Editing a minibinder against an aminoglycoside acetyltransferase

The target is aminoglycoside N(6')-acetyltransferase type 1 from Campylobacterales: MLANLAVLLWDSHSNKELFDEFSKILTKENAQFFLKFANNEPIGFAQCSLRYDYVEGTKTTPVGYLEGIFVKEKYRNKGYAKELLAACEKWAKDKGCKEFASDCEINNIKSFSFHRAMNFTEANRIICFTKRLQD

The starting binder has 69 residues: MSKIAISRLFENGIVPVNPYNREAAKVLLALLKEVKEEIKQGKSIPVAEKKYGKRVDELIEILEKKLSQ

In silico complex, binder last:
Amino acid sequence: MLANLAVLLWDSHSNKELFDEFSKILTKENAQFFLKFANNEPIGFAQCSLRYDYVEGTKTTPVGYLEGIFVKEKYRNKGYAKELLAACEKWAKDKGCKEFASDCEINNIKSFSFHRAMNFTEANRIICFTKRLQD
Amino acid sequence: MSKIAISRLFENGIVPVNPYNREAAKVLLALLKEVKEEIKQGKSIPVAEKKYGKRVDELIEILEKKLSQ
Repeated sequence: MLANLAVLLWDSHSNKELFDEFSKILTKENAQFFLKFANNEPIGFAQCSLRYDYVEGTKTTPVGYLEGIFVKEKYRNKGYAKELLAACEKWAKDKGCKEFASDCEINNIKSFSFHRAMNFTEANRIICFTKRLQD
Repeated sequence: MSKIAISRLFENGIVPVNPYNREAAKVLLALLKEVKEEIKQGKSIPVAEKKYGKRVDELIEILEKKLSQ
């Protein structure tokens, strides 16, 4: 298992152009996943993307965007989420982005604290409305 | 990158994922199932994990379909 994963992840690192093409093929959102390993086990991941459409609070296009981040409970509060975010930010910067953005649900206090700790600035709060269309 | 550098990545490192790689897809799928389980238990998690809860089933379905090919 480890040897197979090492070969596959090594291939991803050994050819930046091929790696970028596969990321584009995988998602219509031009996304990248990062895995964090500790003690020879995967303990978390992050997903980032390039967003070309409007992103609240930004002035440039495209914007790097944190789509998702997860660290296993027993590995939290050890800086691993910060490392995953830094990898996403570097990826976006290497892609030419000048800004990086994210969002969270209004009642998610831990997420709000995470973003503040990671030096994000609150840009706006929104209320979302939907309506089902009748046949 | 050398074999030593690869070994250090699995010990304590961050690697980008090739999403068409079956082993990487299996690792990501396992982590997404953990996200789903923590959301079911009502655990409070960082921002993207709550948003991911609404999308985690979609991502799991995509990965399972790809792995079945």

The site centres on the target's sheet. A short binder strand pairs with target Phe33 to Phe37, while the binder's second helix covers target Phe45 and Phe70, beside the positively charged Lys72 and Arg76. All structures and binding effects here are computed, not measured.

Each mutant is made from the current lead, initially the starting binder, and compared with it. Edited residues belong to the binder, and the partners they touch belong to the target.

1. What does Pro19→Val/Asn21→Glu/Ser44→Tyr do? All sit in loops: Pro19 grazes Phe22 and Leu26, Asn21 touches Leu8, and Ser44 meets Lys110. Result: the trio is predicted to be neutral and is not kept. The binder shifts and no new side chain finds a steady partner, suggesting the old contacts contribute little here.

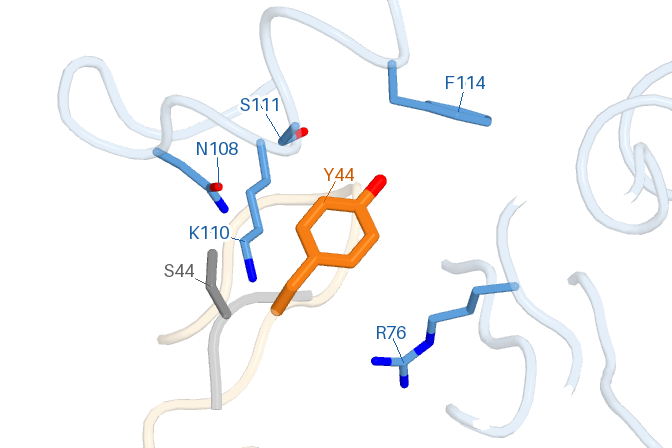
Ser44→Tyr near target Asn108 and Lys110, with the old side chain gray, the new one orange and target residues blue. The close-ups each come from a single predicted structure, whose polar contacts are dashed; the description keeps to bonds found in a majority of the models.

2. How does Val15→Leu/Glu49→Thr/Lys51→Arg fare? Strand residue Val15 touches Leu9 and Phe37, loop residue Glu49 has no steady partner, and third-helix Lys51 pairs with Asp103. Result: this mutant is expected to enhance affinity greatly and becomes the current lead. Leu15 nestles among Leu8, Leu35 and Phe37, Thr49 brushes the Asp103 loop, and Arg51 keeps the salt bridge. Leucine may fill the hydrophobic patch better, though no edit can be credited alone.

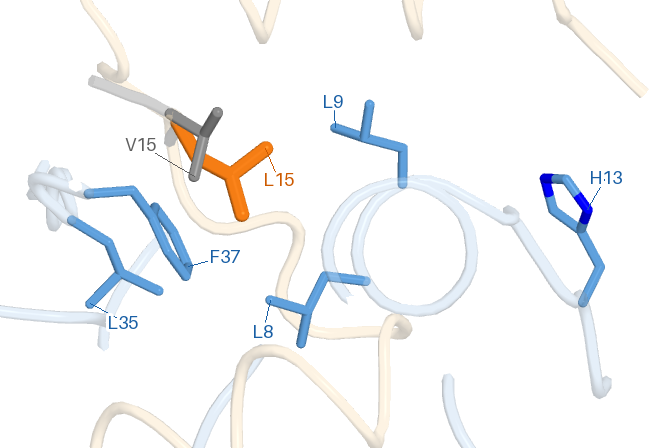
Val15→Leu among target Leu8, Leu9, Leu35 and Phe37.

3. What about Asn21→Tyr/Leu31→Val/Pro46→Asp? Asn21 hydrogen-bonds to the backbone of Leu8 and Trp10, second-helix Leu31 covers Gly44, Phe45 and Lys72, and Pro46's loop backbone bonds to Ser111. Result: the combination is predicted to be severely damaging. No reliable binding arrangement emerges, so lost hydrogen bonds and valine's shorter reach are only possible causes.

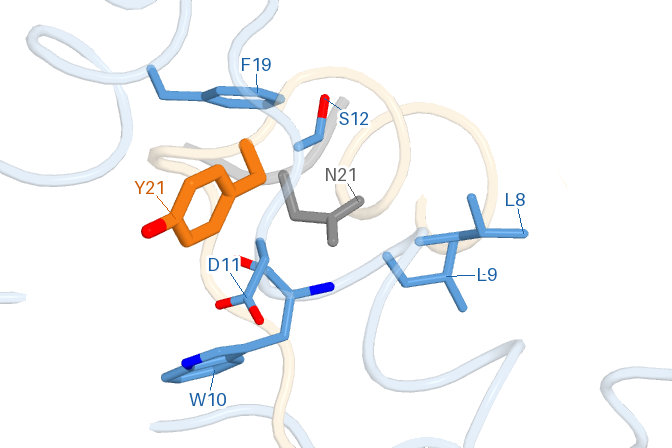
Asn21→Tyr near target Leu8 and Trp10.

4. What follows from Leu28→Trp/Glu38→Asn? On the second helix, Leu28 sits among Phe22, Phe33, Leu35 and Phe45, while Glu38 touches Phe70 and pairs with Arg76. Result: affinity is expected to fall sharply. Trp28 retains only Phe33 and Phe45, and Asn38 trades the salt bridge for a hydrogen bond. Excess bulk, lost charge or both may be responsible.

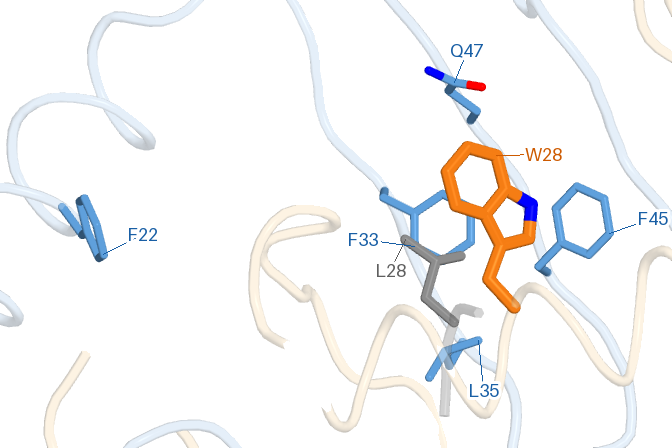
Leu28→Trp among target Phe22, Phe33, Leu35 and Phe45.

5. How does Asn12→Met/Pro19→Val compare? Asn12, ending the first helix, bonds through its backbone to Lys36, and Pro19 now rests against Phe22, Ser23 and Leu26. Result: the pair is predicted to be strongly deleterious. Met12 adds Glu83, while Val19 touches Leu26 and Thr27. Both binder positions 17 and 19 lose Phe22, a possible cost, although Val19 was tolerated in mutant 1's different setting.

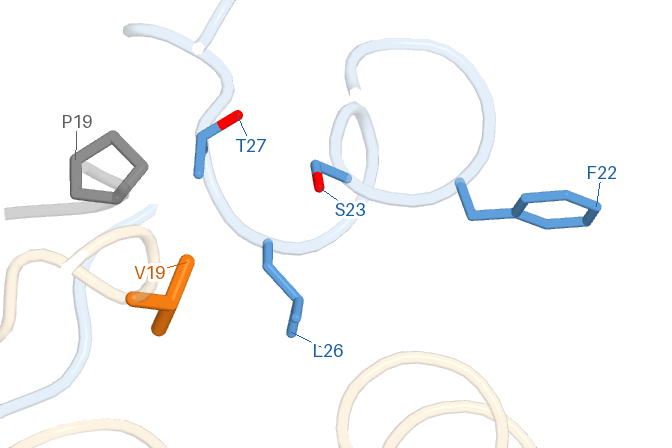
Pro19→Val beside target Phe22, Ser23, Leu26 and Thr27.

6. What happens with Met1→Tyr/Glu34→Asp? Terminal Met1 has no steady partner, while second-helix Glu34 touches Phe70 and forms a salt bridge with Lys72. Result: these edits are expected to reduce affinity. Tyr1 reaches Leu9, but Asp34 keeps only Phe70. Aspartate has the same charge yet is probably too short for the bridge.

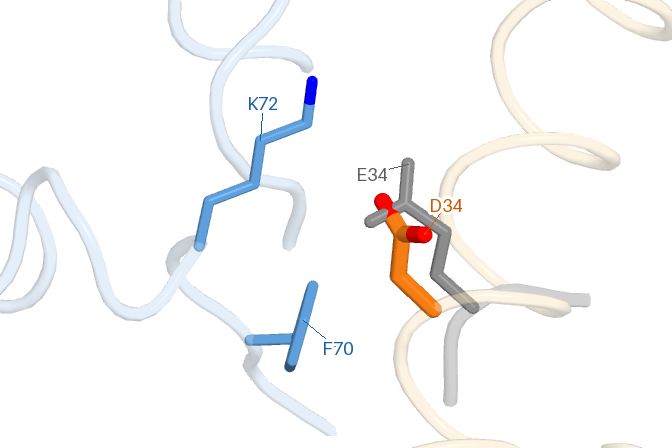
Glu34→Asp beside target Phe70 and Lys72.

7. What does Leu15→Phe/Arg22→Asn/Ser44→Asp bring? Leu15 occupies its hydrophobic patch, second-helix Arg22 grazes Glu17, and Ser44 now hydrogen-bonds to Asn108. Result: the set is predicted to be tolerated, without displacing the current lead. Phe15 keeps Phe37 and the strand pairing while turning toward Leu5, Ala6 and Leu9. Asn22 loses contact and Asp44 meets Lys110. The exchanges seem to balance.

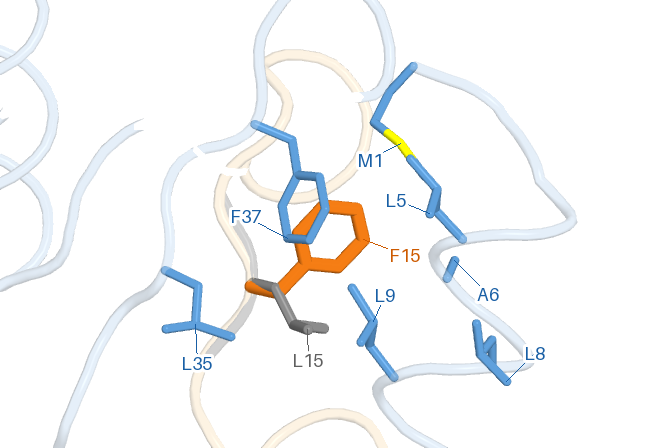
Leu15→Phe among target Leu5, Ala6, Leu9 and Phe37.

8. And Tyr20→Asn/Ile62→Leu? Loop residue Tyr20 lies against Glu17, Leu18 and Ser23, and third-helix Ile62 against Glu21, Phe22 and Ile25. Result: a deleterious effect is predicted. Asn20 makes just a backbone bond to Ser14, and Leu62 only skims Ile25. Thinner packing along this target helix is a plausible cause.

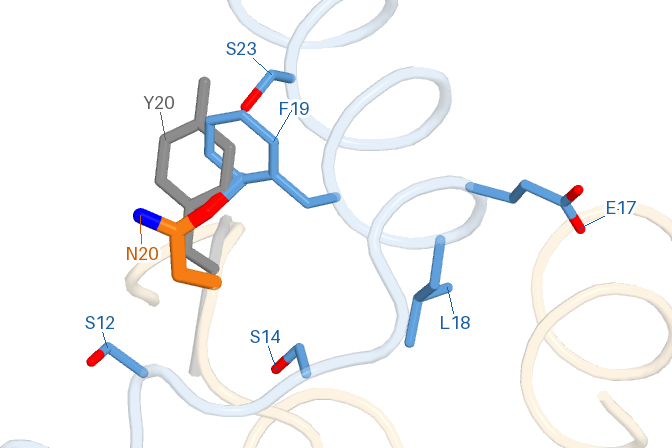
Tyr20→Asn near target Ser14, Glu17, Leu18 and Ser23.

9. Where does Asn12→Asp/Lys65→Glu land? Asn12 has its backbone bond to Lys36, and third-helix Lys65 lightly touches Glu21. Result: this pair is predicted to be highly damaging. Asp12 moves to Ala38 and Asn39, Glu65 has no steady partner, and binder Phe10 leaves Leu5 and Leu9. A disturbed first helix, or added negative charge near acidic target residues, could explain it.

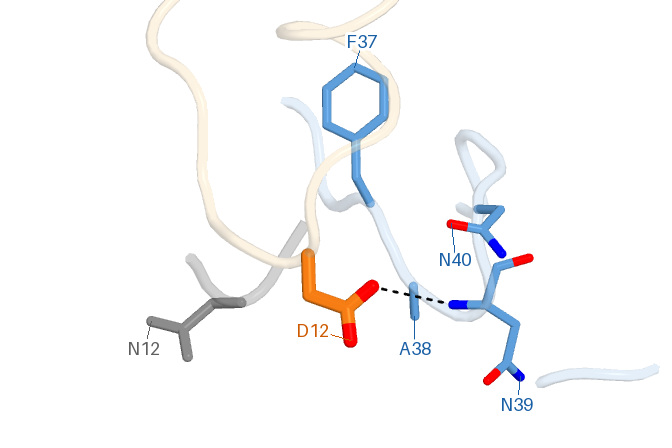
Asn12→Asp near target Ala38 and Asn39, with the old binder overlaid on the new pose.

10. What comes of Glu34→Met/Glu38→Arg/Lys65→Thr? The glutamates pair with Lys72 and Arg76, and Lys65 grazes Glu21. Result: the edits are expected to reduce affinity greatly. The binder cannot be placed with confidence, but removing both acids and facing a basic patch with arginine probably spoils the charge match.

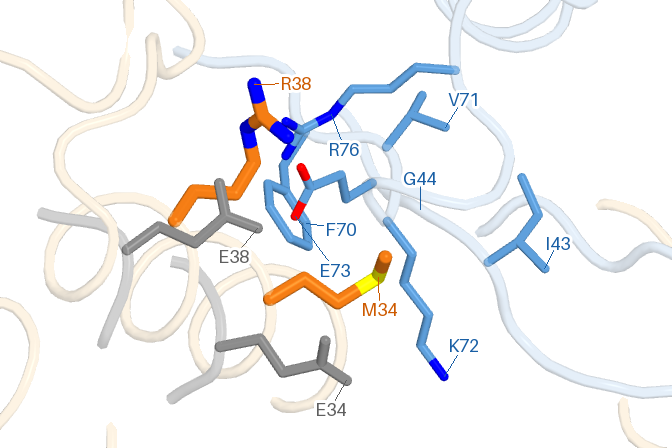
Glu34→Met/Glu38→Arg overlaid on the earlier pose, near target Phe70, Lys72 and Arg76.

11. How does Phe10→Tyr/Tyr20→Asp play out? First-helix Phe10 contacts Leu5 and Leu9, and Tyr20 contacts Glu17, Leu18 and Ser23. Result: the change is predicted to be neutral, so the current lead stays. Tyr10 merely brushes Asn40, and Asp20 holds nothing steadily. Neither original ring's packing appears essential, which hints that mutant 8 suffers from more than losing Tyr20.

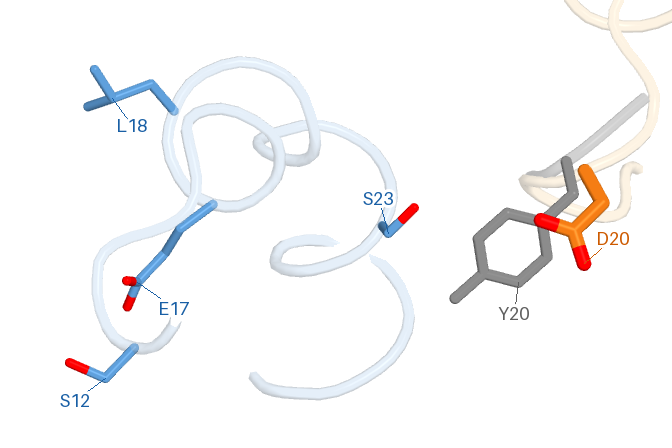
Tyr20→Asp near target Glu17, Leu18 and Ser23.

12. What is the effect of Val17→Ile/Leu28→Tyr? Val17, just past the strand, shares Phe22, Phe33 and Leu35 with Leu28. Result: a strongly deleterious effect is predicted. Both replacements lose Phe22, and Tyr28 also loses Leu35. As in mutant 4, this cluster seems to have little room for larger side chains.

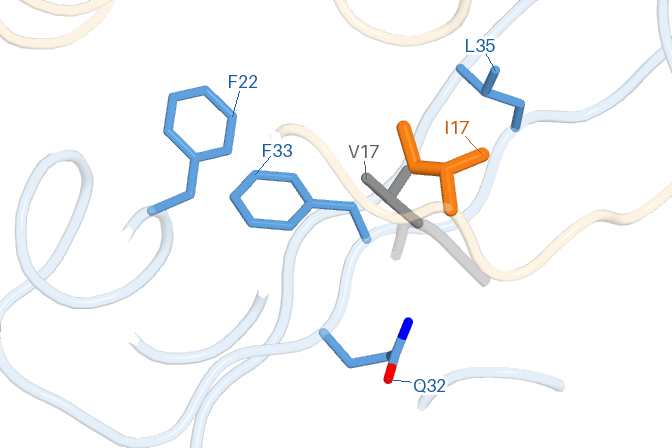
Val17→Ile among target Phe22, Gln32, Phe33 and Leu35.

13. What about Met1→Gln/Glu34→Thr/Leu59→Ile? Met1 is unengaged, Glu34 bridges to Lys72, and third-helix Leu59 leans on Phe33. Result: this mutant is predicted to be damaging. Gln1 skims Leu9, Thr34 keeps only Phe70, and Ile59 just grazes Phe33 and Gln47. The missing bridge and looser packing may both count.

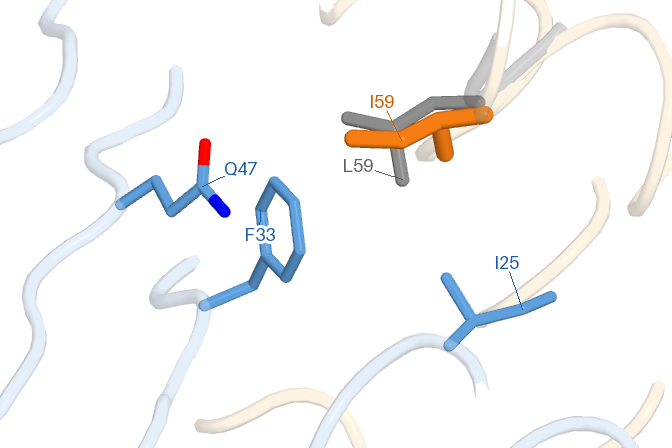
Leu59→Ile near target Ile25, Phe33 and Gln47.

14. How does Arg22→Pro/Ala24→Met fare? Early in the second helix, Arg22 brushes Glu17, and Ala24 brushes Leu8 and Leu35. Result: reduced affinity is expected. Pro22 gains Asn15 and Phe19, and Met24 settles against Leu8, but binder Phe10, Ile14 and Tyr20 shed contacts. Local gains may come at the expense of overall fit.

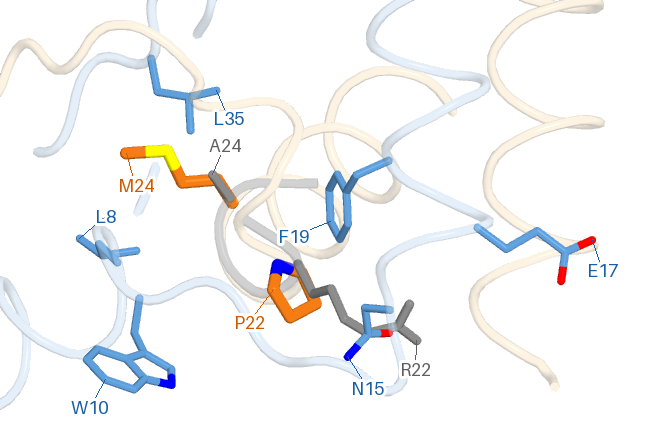
Arg22→Pro/Ala24→Met near target Leu8, Asn15 and Phe19.

15. What does Arg51→Tyr/Lys65→Ile do? Binder Arg51 pairs with Asp103 despite lying near the target's own Arg51, and Lys65 grazes Glu21. Result: together they are predicted to be deleterious. Neither replacement makes steady contact, so lost attraction probably outweighs any relief from repulsion.

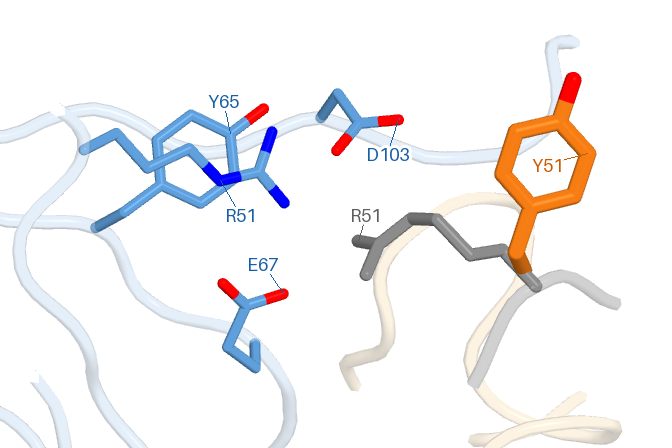
Binder Arg51→Tyr near target Arg51, Glu67 and Asp103.

16. What happens with Lys3→Leu/Leu9→Pro/Asn21→Leu? In the first helix, Lys3 touches Trp10 and binder Leu9 meets target Leu9, while Asn21 bonds to the backbone of Leu8 and Trp10. Result: the trio is predicted to be very damaging. The binder repositions, with Leu21 against Leu18, Phe19 and Phe22, and its own Ser2 and Ile4 pairing with the target strand. Proline may disrupt the first helix.

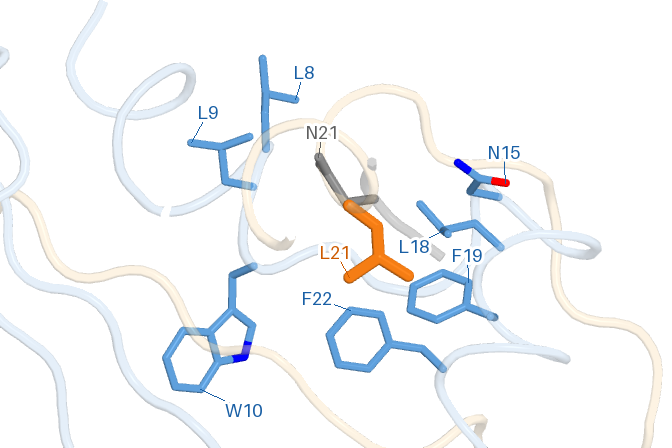
Asn21→Leu near target Leu8, Leu18, Phe19 and Phe22.

17. How does Tyr20→Lys/Glu23→Met/Leu63→Trp compare? Tyr20 touches Glu17, Leu18 and Ser23, second-helix Glu23 meets Val7 and Leu8, and third-helix Leu63 contacts Phe22. Result: a large reduction in affinity is expected. Lys20 and Met23 disengage, and Trp63 switches to Phe33. Since mutant 11 tolerates losing Tyr20, bulk at 63 or lost packing at 23 seems a likelier cause.

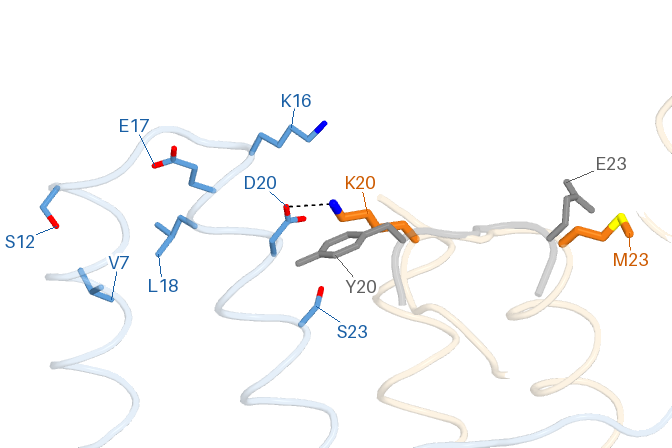
Tyr20→Lys/Glu23→Met near target Val7, Glu17 and Leu18.

18. What comes of Tyr52→Phe/Lys66→Arg? On the third helix, Tyr52 lies against Phe45, Glu67 and Gly68 and hydrogen-bonds to Gln47, while Lys66 touches Phe22 and pairs with Asp20. Result: the pair is predicted to be tolerated but is not kept. Phe52 preserves the packing and Arg66 the salt bridge, suggesting the tyrosine hydroxyl is dispensable.

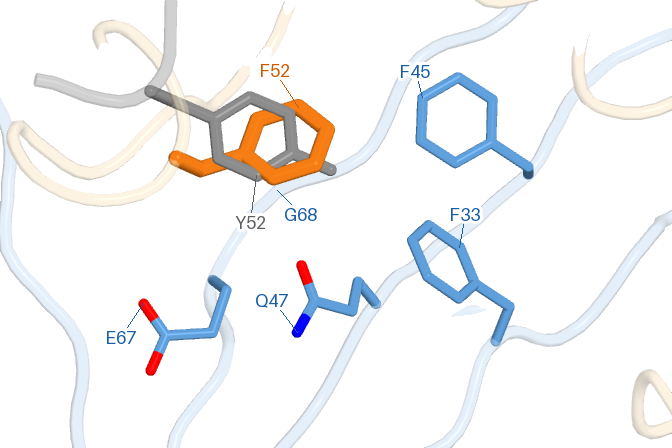
Tyr52→Phe among target Phe45, Gln47, Glu67 and Gly68.

19. Where does Pro16→Glu/Pro46→Val land? Strand residue Pro16 rests on Phe34, and Pro46's backbone bonds to Ser111. Result: this mutant is predicted to be advantageous and becomes the current lead. Glu16 keeps Phe34 and hydrogen-bonds to Gln32, which loses its bond to binder Val17, while Val46 only grazes Ile69. Glutamate may suit the strand better than rigid proline, though the edits are not tested separately.

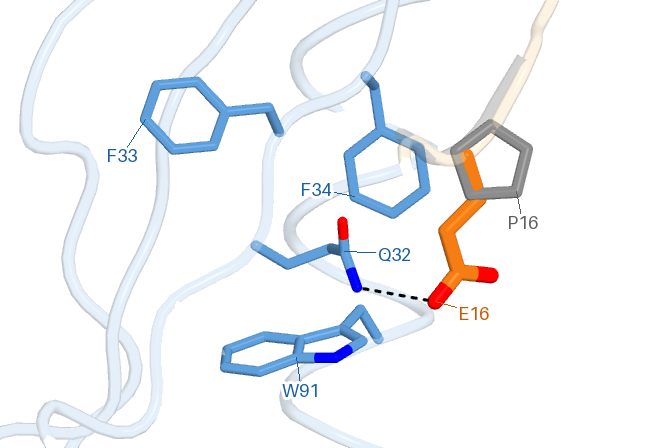
Pro16→Glu beside target Gln32 and Phe34.

The best design carries Val15→Leu/Pro16→Glu/Pro46→Val/Glu49→Thr/Lys51→Arg and is predicted to bind far better than the start, with a confidently modelled interface.

Its sequence is: MSKIAISRLFENGILEVNPYNREAAKVLLALLKEVKEEIKQGKSIVVATKRYGKRVDELIEILEKKLSQ

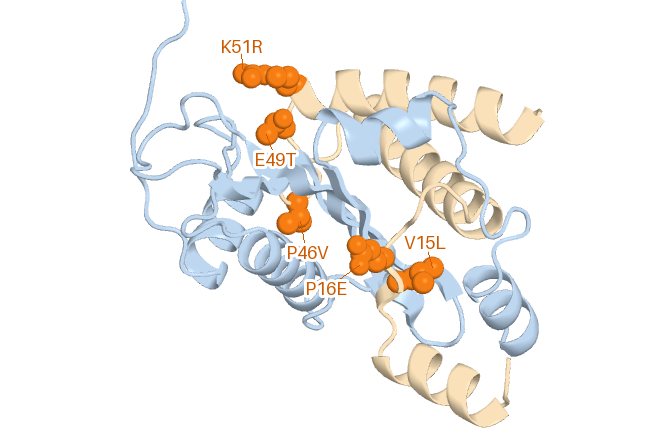
The final complex, with the target pale blue, the binder pale orange and side chains that differ from the start as orange spheres.

What does this target want? Every mutant combines edits, so lessons about single positions remain inferences. The predictions favor a binder strand paired with the target's sheet, with leucine at 15 (phenylalanine is tolerated) and glutamate at 16. They favor moderately sized aliphatic side chains at binder positions 17, 28, 31, 59, 62 and 63, over target Phe22, Phe33 and Phe45, plus an aromatic ring at binder position 52.

Around that core, they favor matched charges with enough reach: binder glutamates at 34 and 38 for target Lys72 and Arg76, and basic residues at 51 and 66 for target Asp103 and Asp20. Binder position 44 looks permissive. The predictions disfavor large aromatics at 28 or 63, shortening or neutralizing Glu34, and proline within the first helix. Every mutant replacing binder Asn12 or Lys65 also fares worse, though their modest contacts do not clearly explain why.